Scientist: A methionine on one of the target's helices lies at the heart of this site, between an isoleucine and a phenylalanine. The target is a carrier domain-containing protein from Cyanobacteriota, possibly just one domain of it, and the binder is a nanobody.

The target sequence is MIVEEVKQKAQDVILALLPDTNYEVPLLDDSDIFTLGLDSINAMALIFNLQDTFDIKFETSEINFDNFRTFTDIVDLITRKKEKT

The starting nanobody is ELQLVESGGGLVQAGGSLTVSCAASGFIFDDYVMGWSRQAPGKERELVAYIDSGTRIYYEDTVKGRFTISRDNAKNTLYLQMNSLKPEDTAMYYCARLDIDEGMPLYWGQGTQVTVSG

Computed backbone of the complex, before any changes:
Amino acid sequence: MIVEEVKQKAQDVILALLPDTNYEVPLLDDSDIFTLGLDSINAMALIFNLQDTFDIKFETSEINFDNFRTFTDIVDLITRKKEKT
Amino acid sequence: ELQLVESGGGLVQAGGSLTVSCAASGFIFDDYVMGWSRQAPGKERELVAYIDSGTRIYYEDTVKGRFTISRDNAKNTLYLQMNSLKPEDTAMYYCARLDIDEGMPLYWGQGTQVTVSG
């Protein structure tokens, strides 16, 4: 899976969990998903949906703001998990 | 003060059932996503089952259909009913609270040991 596919799939999962808007909100690399409106309920949904989408398992030590704050953080974490599979 | 206290672990034969409980205090129980994670010997701690304050429940694929998470708001207690237990379910089971206001940490209790022999 190439990086462009990881970014597109991760963006689709994230955008499905953000508050409904009338406009597209393209994710910038440094977009903070919690400032965009991801709440704790949908944060757990995000974690499980990313695991299903990429066929990966996150360790609980990886569930933190260092890894899940921005779009780039999430893409980087997924890339590392896929490389170690 | 915030406390999560797990109980109900023990030794059970493969194919058997066990329910673990988490007594919560020091916070408004209903406001938080809560759930269970586990750490098997020699493995990293993994997510097992989580329940939000609404109607959504999340299960790890390997436990779907066998484990049931529930909560009792009158008792501030979280439950995990485990059926059809397998030796690979052997782990320390931890009650967890997701705390988005503190930067998405999972707050943990001390855990309760579940050992499946057989």

Colleague: Every structure and outcome here is a prediction, and none rests on a binding measurement. Numbering runs sequentially along each chain, without an antibody scheme, which makes that methionine the target's Met44. Each round compares one nanobody mutation with the reference, the best design so far.

Scientist: What does Asp52 to Leu do in the nanobody's CDR2?

Colleague: Predicted affinity is about the same. The aspartate touches target Ile41, while leucine also reaches Met44 and Ala45. However, binder Tyr58 loses its contact with Met44, so the gain and loss may cancel. The starting design remains the reference.

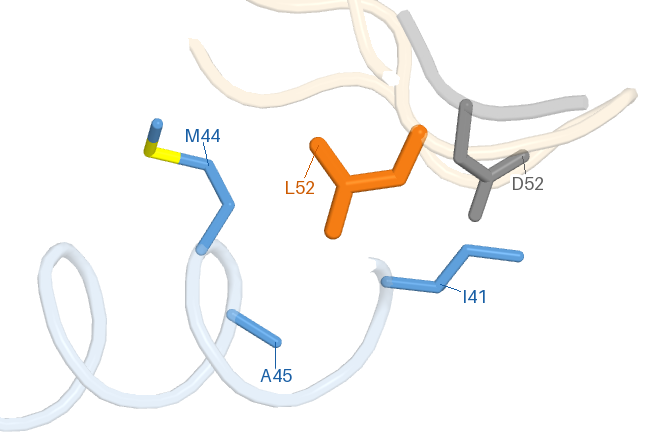
Asp52 to Leu is shown with the old side chain in gray, the new one in orange, and target Ile41, Met44 and Ala45 in blue. The close-ups each come from a single predicted structure, whose polar contacts are dashed; only those that persist from model to model count as bonds in the text.

Scientist: And Val33 to Tyr, in CDR1?

Colleague: That variant is predicted to bind more weakly. Valine rests against target Ile41 and Met44, whereas the tyrosine version cannot be placed reliably on the target. The ring may be too bulky, but that is only an inference.

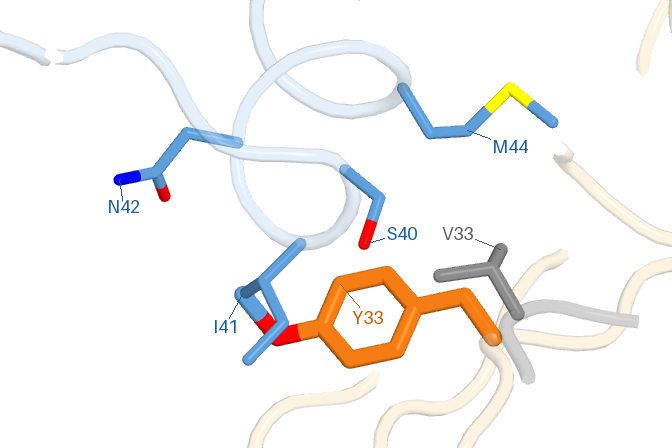
Val33 to Tyr appears beside target Ser40, Ile41, Asn42 and Met44.

Scientist: How does Tyr59 to Asn fare in CDR2?

Colleague: It is expected to leave affinity essentially unchanged. Either side chain only grazes target Phe48, so there is probably little to gain or lose.

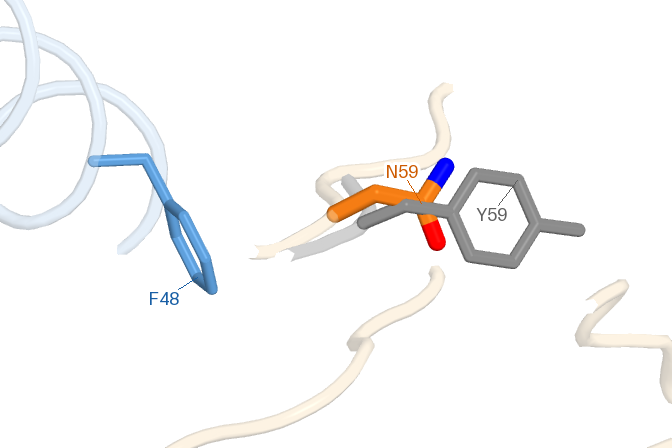
Tyr59 to Asn is drawn with target Phe48.

Scientist: What about Val33 to Trp?

Colleague: The mutation is expected to reduce affinity. Valine's packing against target Ile41 and Met44 gives way to an uncertain binding arrangement. As with tyrosine, a shortage of room is a plausible cause.

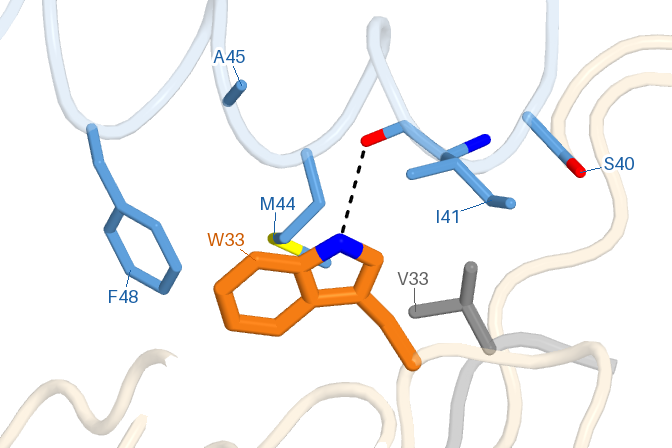
Val33 to Trp is shown near target Ser40, Ile41, Met44, Ala45 and Phe48.

Scientist: What comes of Tyr50 to Met, in CDR2?

Colleague: It is predicted to bind about as tightly as the reference. Flexible, nonpolar methionine covers target Met44 and Phe48 as the ring does. Binder Val33 and Tyr58 lose touch with Met44, and binder Met104 with target Ile47, at no evident net cost. Tyrosine stays.

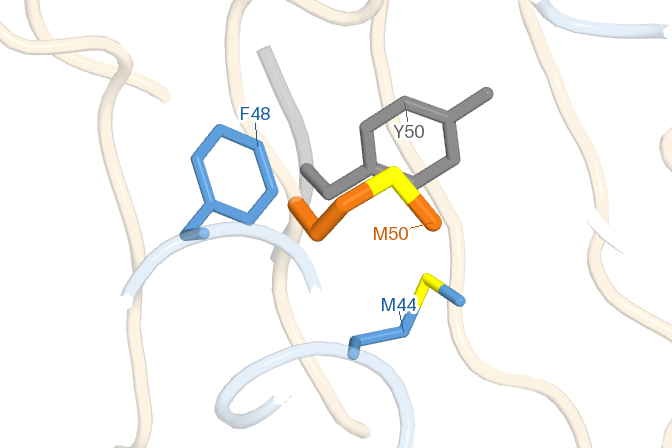
Tyr50 to Met appears with target Met44 and Phe48.

Scientist: In CDR3, what does Leu106 to Phe do?

Colleague: This design is predicted to bind more tightly and becomes the reference. Leucine contacts target Thr60 and Ile63; phenylalanine keeps Ile63 and trades Thr60 for Met44. Aromatic rings often pack well against methionine, which may outweigh binder Arg45 also losing its packing against Thr60.

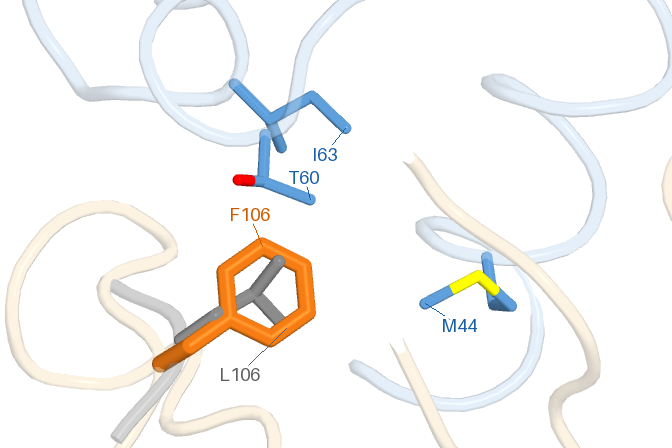
Leu106 to Phe is drawn beside target Met44, Thr60 and Ile63.

Scientist: And Ile100 to Val, in the same loop?

Colleague: Expected affinity hardly moves, so isoleucine stays. Both residues touch target Phe34 and Ser40, and valine exchanges Asp39 for Ala43. These similar branched side chains seem to do much the same job.

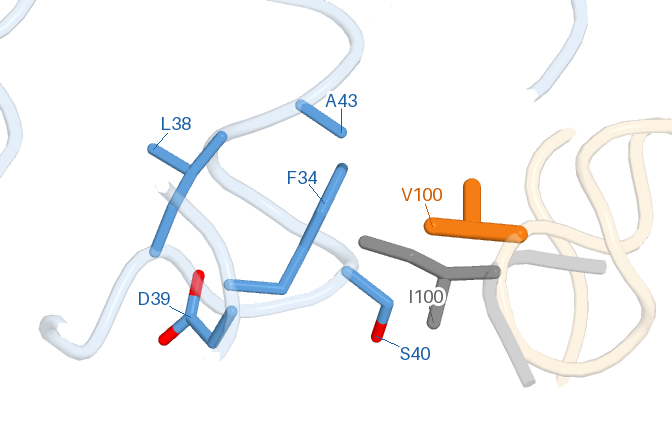
Ile100 to Val is shown with target Phe34, Leu38, Asp39, Ser40 and Ala43.

Scientist: Back in CDR2, what about Tyr58 to Leu?

Colleague: It is expected to enhance affinity, and Leu58 joins Phe106 in the reference. Leucine keeps tyrosine's contacts with target Met44, Ala45 and Phe48 and adds Ile41, suggesting a closer fit to this nonpolar helix face.

The surroundings shift too. Binder Arg45, Leu47 and Ile100 gain packing against target Thr60, Met44 and Ala43, respectively. Meanwhile, binder Val33 leaves target Met44, binder Met104 leaves target Phe68, and binder Gly103 loses its backbone hydrogen bond to target Phe65.

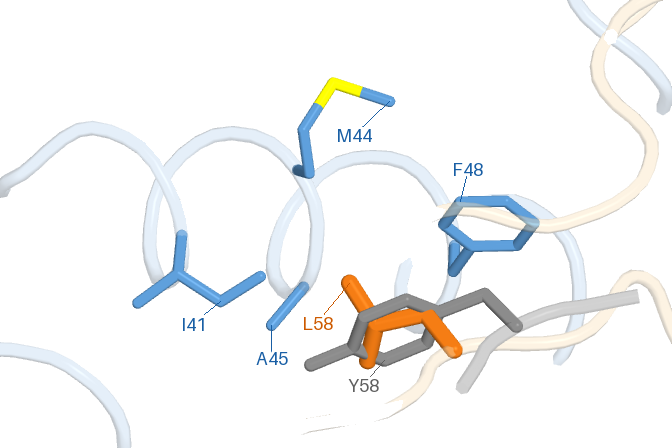
Tyr58 to Leu appears against target Ile41, Met44, Ala45 and Phe48.

Scientist: How does the round with Met104 to Trp, in CDR3, turn out?

Colleague: Predicted binding is much the same, and methionine is retained. It already touches target Phe34, Ile63, Asn64 and Phe65. Tryptophan adds Ala43, Ile47 and Phe68, while binder Ile100 loses Ala43. The contacts do not explain why that broader coverage brings no benefit.

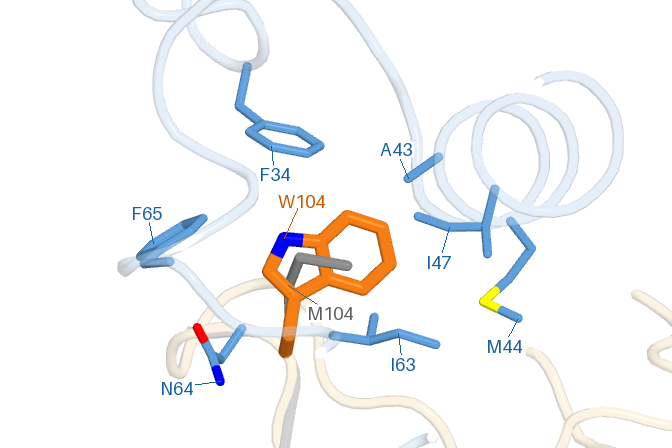
Met104 to Trp is drawn among target Phe34, Ala43, Met44, Ile47, Ile63, Asn64 and Phe65.

Scientist: What happens with Arg56 to Tyr, in CDR2?

Colleague: The variant is predicted to bind about equally well, so the reference stands. Tyrosine keeps arginine's contact with target Ile41 but lacks its hydrogen bond to Asn42. That bond may be worth little, as is common where water competes for the same groups.

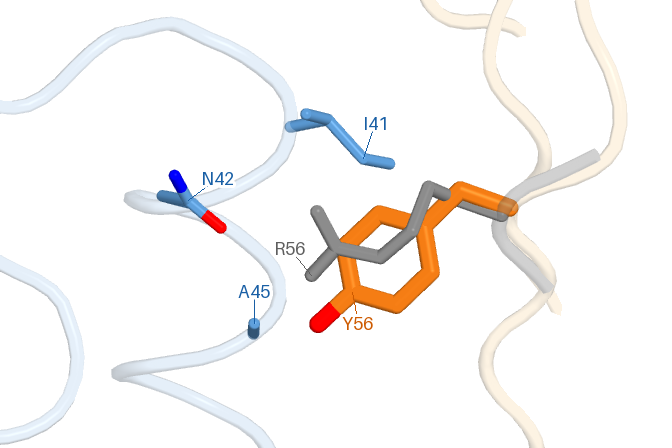
Arg56 to Tyr is shown beside target Ile41, Asn42 and Ala45.

Scientist: And Phe106 to Glu, in CDR3?

Colleague: That is expected to reduce affinity, so phenylalanine stays. The ring lies against target Met44 and Ile63, whereas glutamate finds no lasting partner. Despite some new contacts elsewhere, binder Ile100 also comes away from target Phe34 and Ser40. A charged group probably fares poorly here because the nonpolar patch cannot replace the water around it.

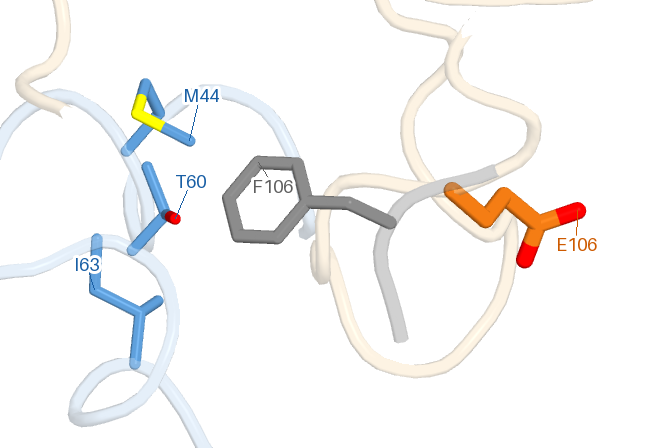
Phe106 to Glu appears with target Met44, Thr60 and Ile63.

Scientist: What does Leu98 to Phe do in that loop?

Colleague: With this mutation, the nanobody is predicted to bind more tightly, and Phe98 enters the reference. Leucine touches only target Met44 at this stage, while phenylalanine spans Ser40, Ala43 and Met44. Binder Ile100 also gains a backbone hydrogen bond to Ser40, though binder Arg45 loses packing against target Thr60. The larger ring may fill space along the helix and help settle the loop.

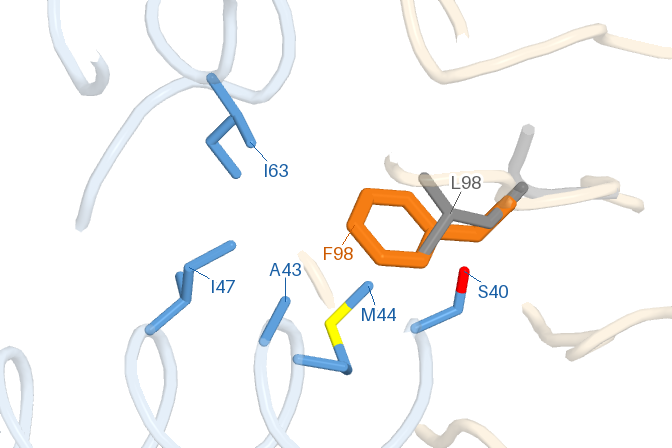
Leu98 to Phe is drawn with target Ser40, Ala43, Met44, Ile47 and Ile63.

Scientist: How about Leu58 to Ile, in CDR2?

Colleague: The isoleucine version is predicted to bind more weakly. Both isomers touch target Ile41, Met44, Ala45 and Phe48. Elsewhere, binder Arg45 regains packing against target Thr60, and binder Glu46 loses it against target Lys57. These contacts offer no clear explanation, though branching nearer the backbone may fit less comfortably.

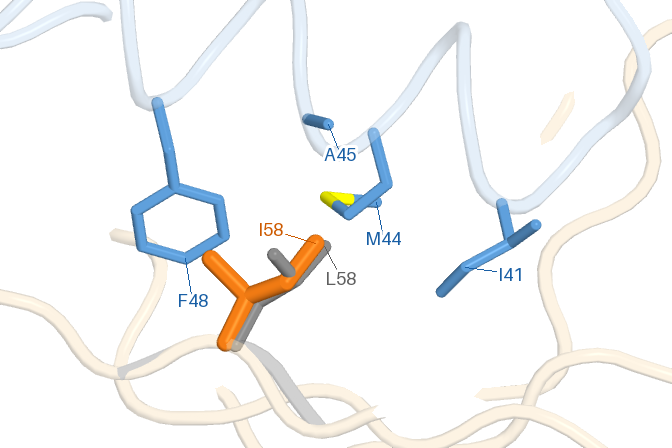
Leu58 to Ile is shown against target Ile41, Met44, Ala45 and Phe48.

Scientist: What is the effect of Arg56 to Met?

Colleague: No real change in affinity is expected, and arginine stays. Methionine still meets target Ile41, although binder Leu58 no longer does. The hydrogen bond to target Asn42 disappears and again looks dispensable.

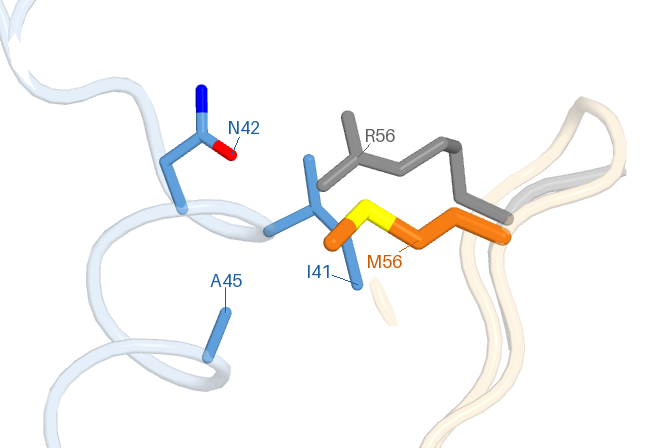
Arg56 to Met appears near target Ile41, Asn42 and Ala45.

Scientist: And Leu58 to Tyr, now that Phe98 is present?

Colleague: Restoring tyrosine is expected to reduce affinity. It holds on to target Met44, Ala45 and Phe48 but misses Ile41. Binder Arg56 also loses Ile41, and binder Leu47 loses Met44. Gains elsewhere apparently do not compensate, so leucine's shape seems preferable in both backgrounds, and it is kept.

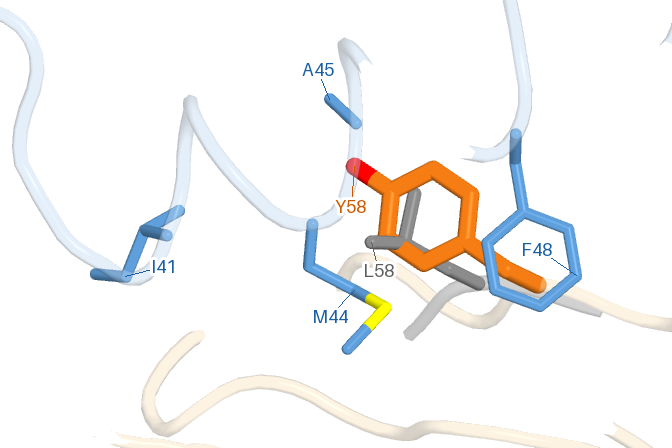
Leu58 to Tyr is drawn beside target Ile41, Met44, Ala45 and Phe48.

Scientist: In CDR1, what comes of Val33 to Phe?

Colleague: This variant is predicted to bind more weakly. In the current reference, valine touches target Ser40 and Ile41; phenylalanine touches Ile41 and Met44 instead. Binder Leu47 loses Met44 and binder Asp52 loses Ile41, which suggests that the ring disturbs nearby packing. Crowding would fit the tyrosine and tryptophan results too.

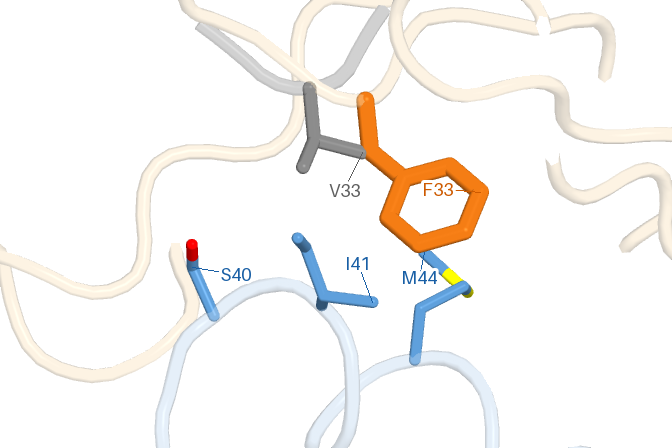
Val33 to Phe is shown with target Ser40, Ile41 and Met44.

Scientist: What about Arg56 to Phe?

Colleague: It is predicted to bind far more weakly, so arginine remains. Arginine touches target Ile41 and hydrogen bonds to Asn42, but the phenylalanine variant has no dependable placement to compare. Neither the lost bond nor ring size alone explains this, since methionine and tyrosine are tolerated. The cause is unresolved.

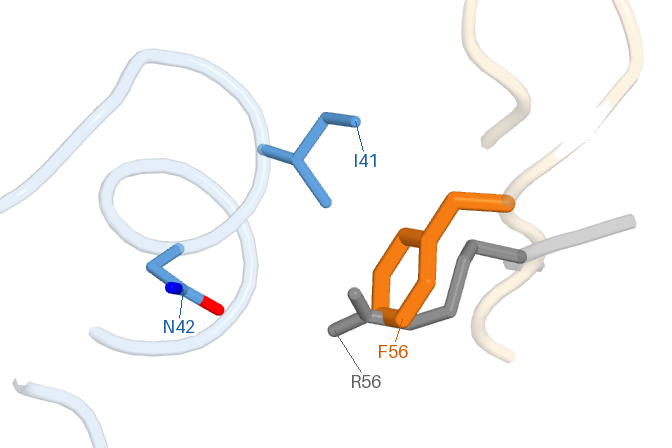
Arg56 to Phe appears beside target Ile41 and Asn42.

Scientist: Which design comes out best overall?

Colleague: The one combining Tyr58 to Leu, Leu98 to Phe and Leu106 to Phe. It is predicted to bind far more tightly than the starting nanobody, with moderate confidence in the modelled interface.

Its sequence is ELQLVESGGGLVQAGGSLTVSCAASGFIFDDYVMGWSRQAPGKERELVAYIDSGTRILYEDTVKGRFTISRDNAKNTLYLQMNSLKPEDTAMYYCARFDIDEGMPFYWGQGTQVTVSG

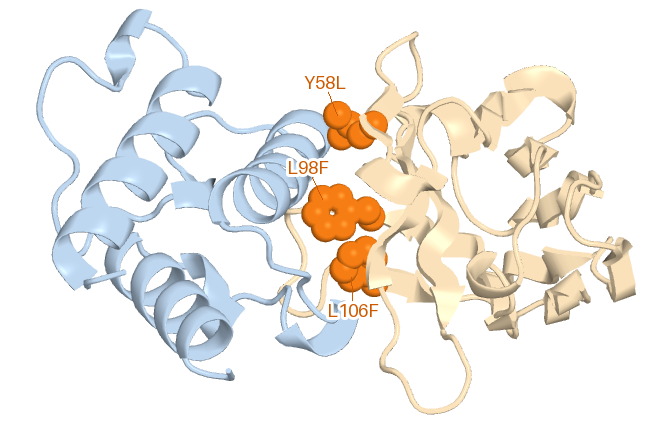
The whole final complex shows the target in pale blue and the binder in pale orange, with the mutated side chains Leu58, Phe98 and Phe106 as orange spheres.

Scientist: So what does this target want from a binder?

Colleague: The predictions favor well-fitted nonpolar side chains around target Met44 and its helix neighbors Ile41 and Phe48. In the binder, that means phenylalanine at 98 and 106, both meeting the methionine, and leucine at 58, lying along the helix. A compact valine suits 33. Binder Leu47, Tyr50 and Ile100 extend the packing, with methionine acceptable at 50 and valine at 100.

The modelled framework adds a backbone hydrogen bond from binder Arg45 to target Thr60 and a salt bridge from binder Glu60 to target Lys57, though no round tests their worth.

The predictions argue against aromatic rings at binder position 33, glutamate at 106, isoleucine or tyrosine at 58, and especially phenylalanine at 56, where arginine, tyrosine and methionine serve about equally. Extra contacts alone, as with leucine at 52 or tryptophan at 104, bring no expected gain in affinity, so a side chain's fit appears to matter more than how much of the target it touches.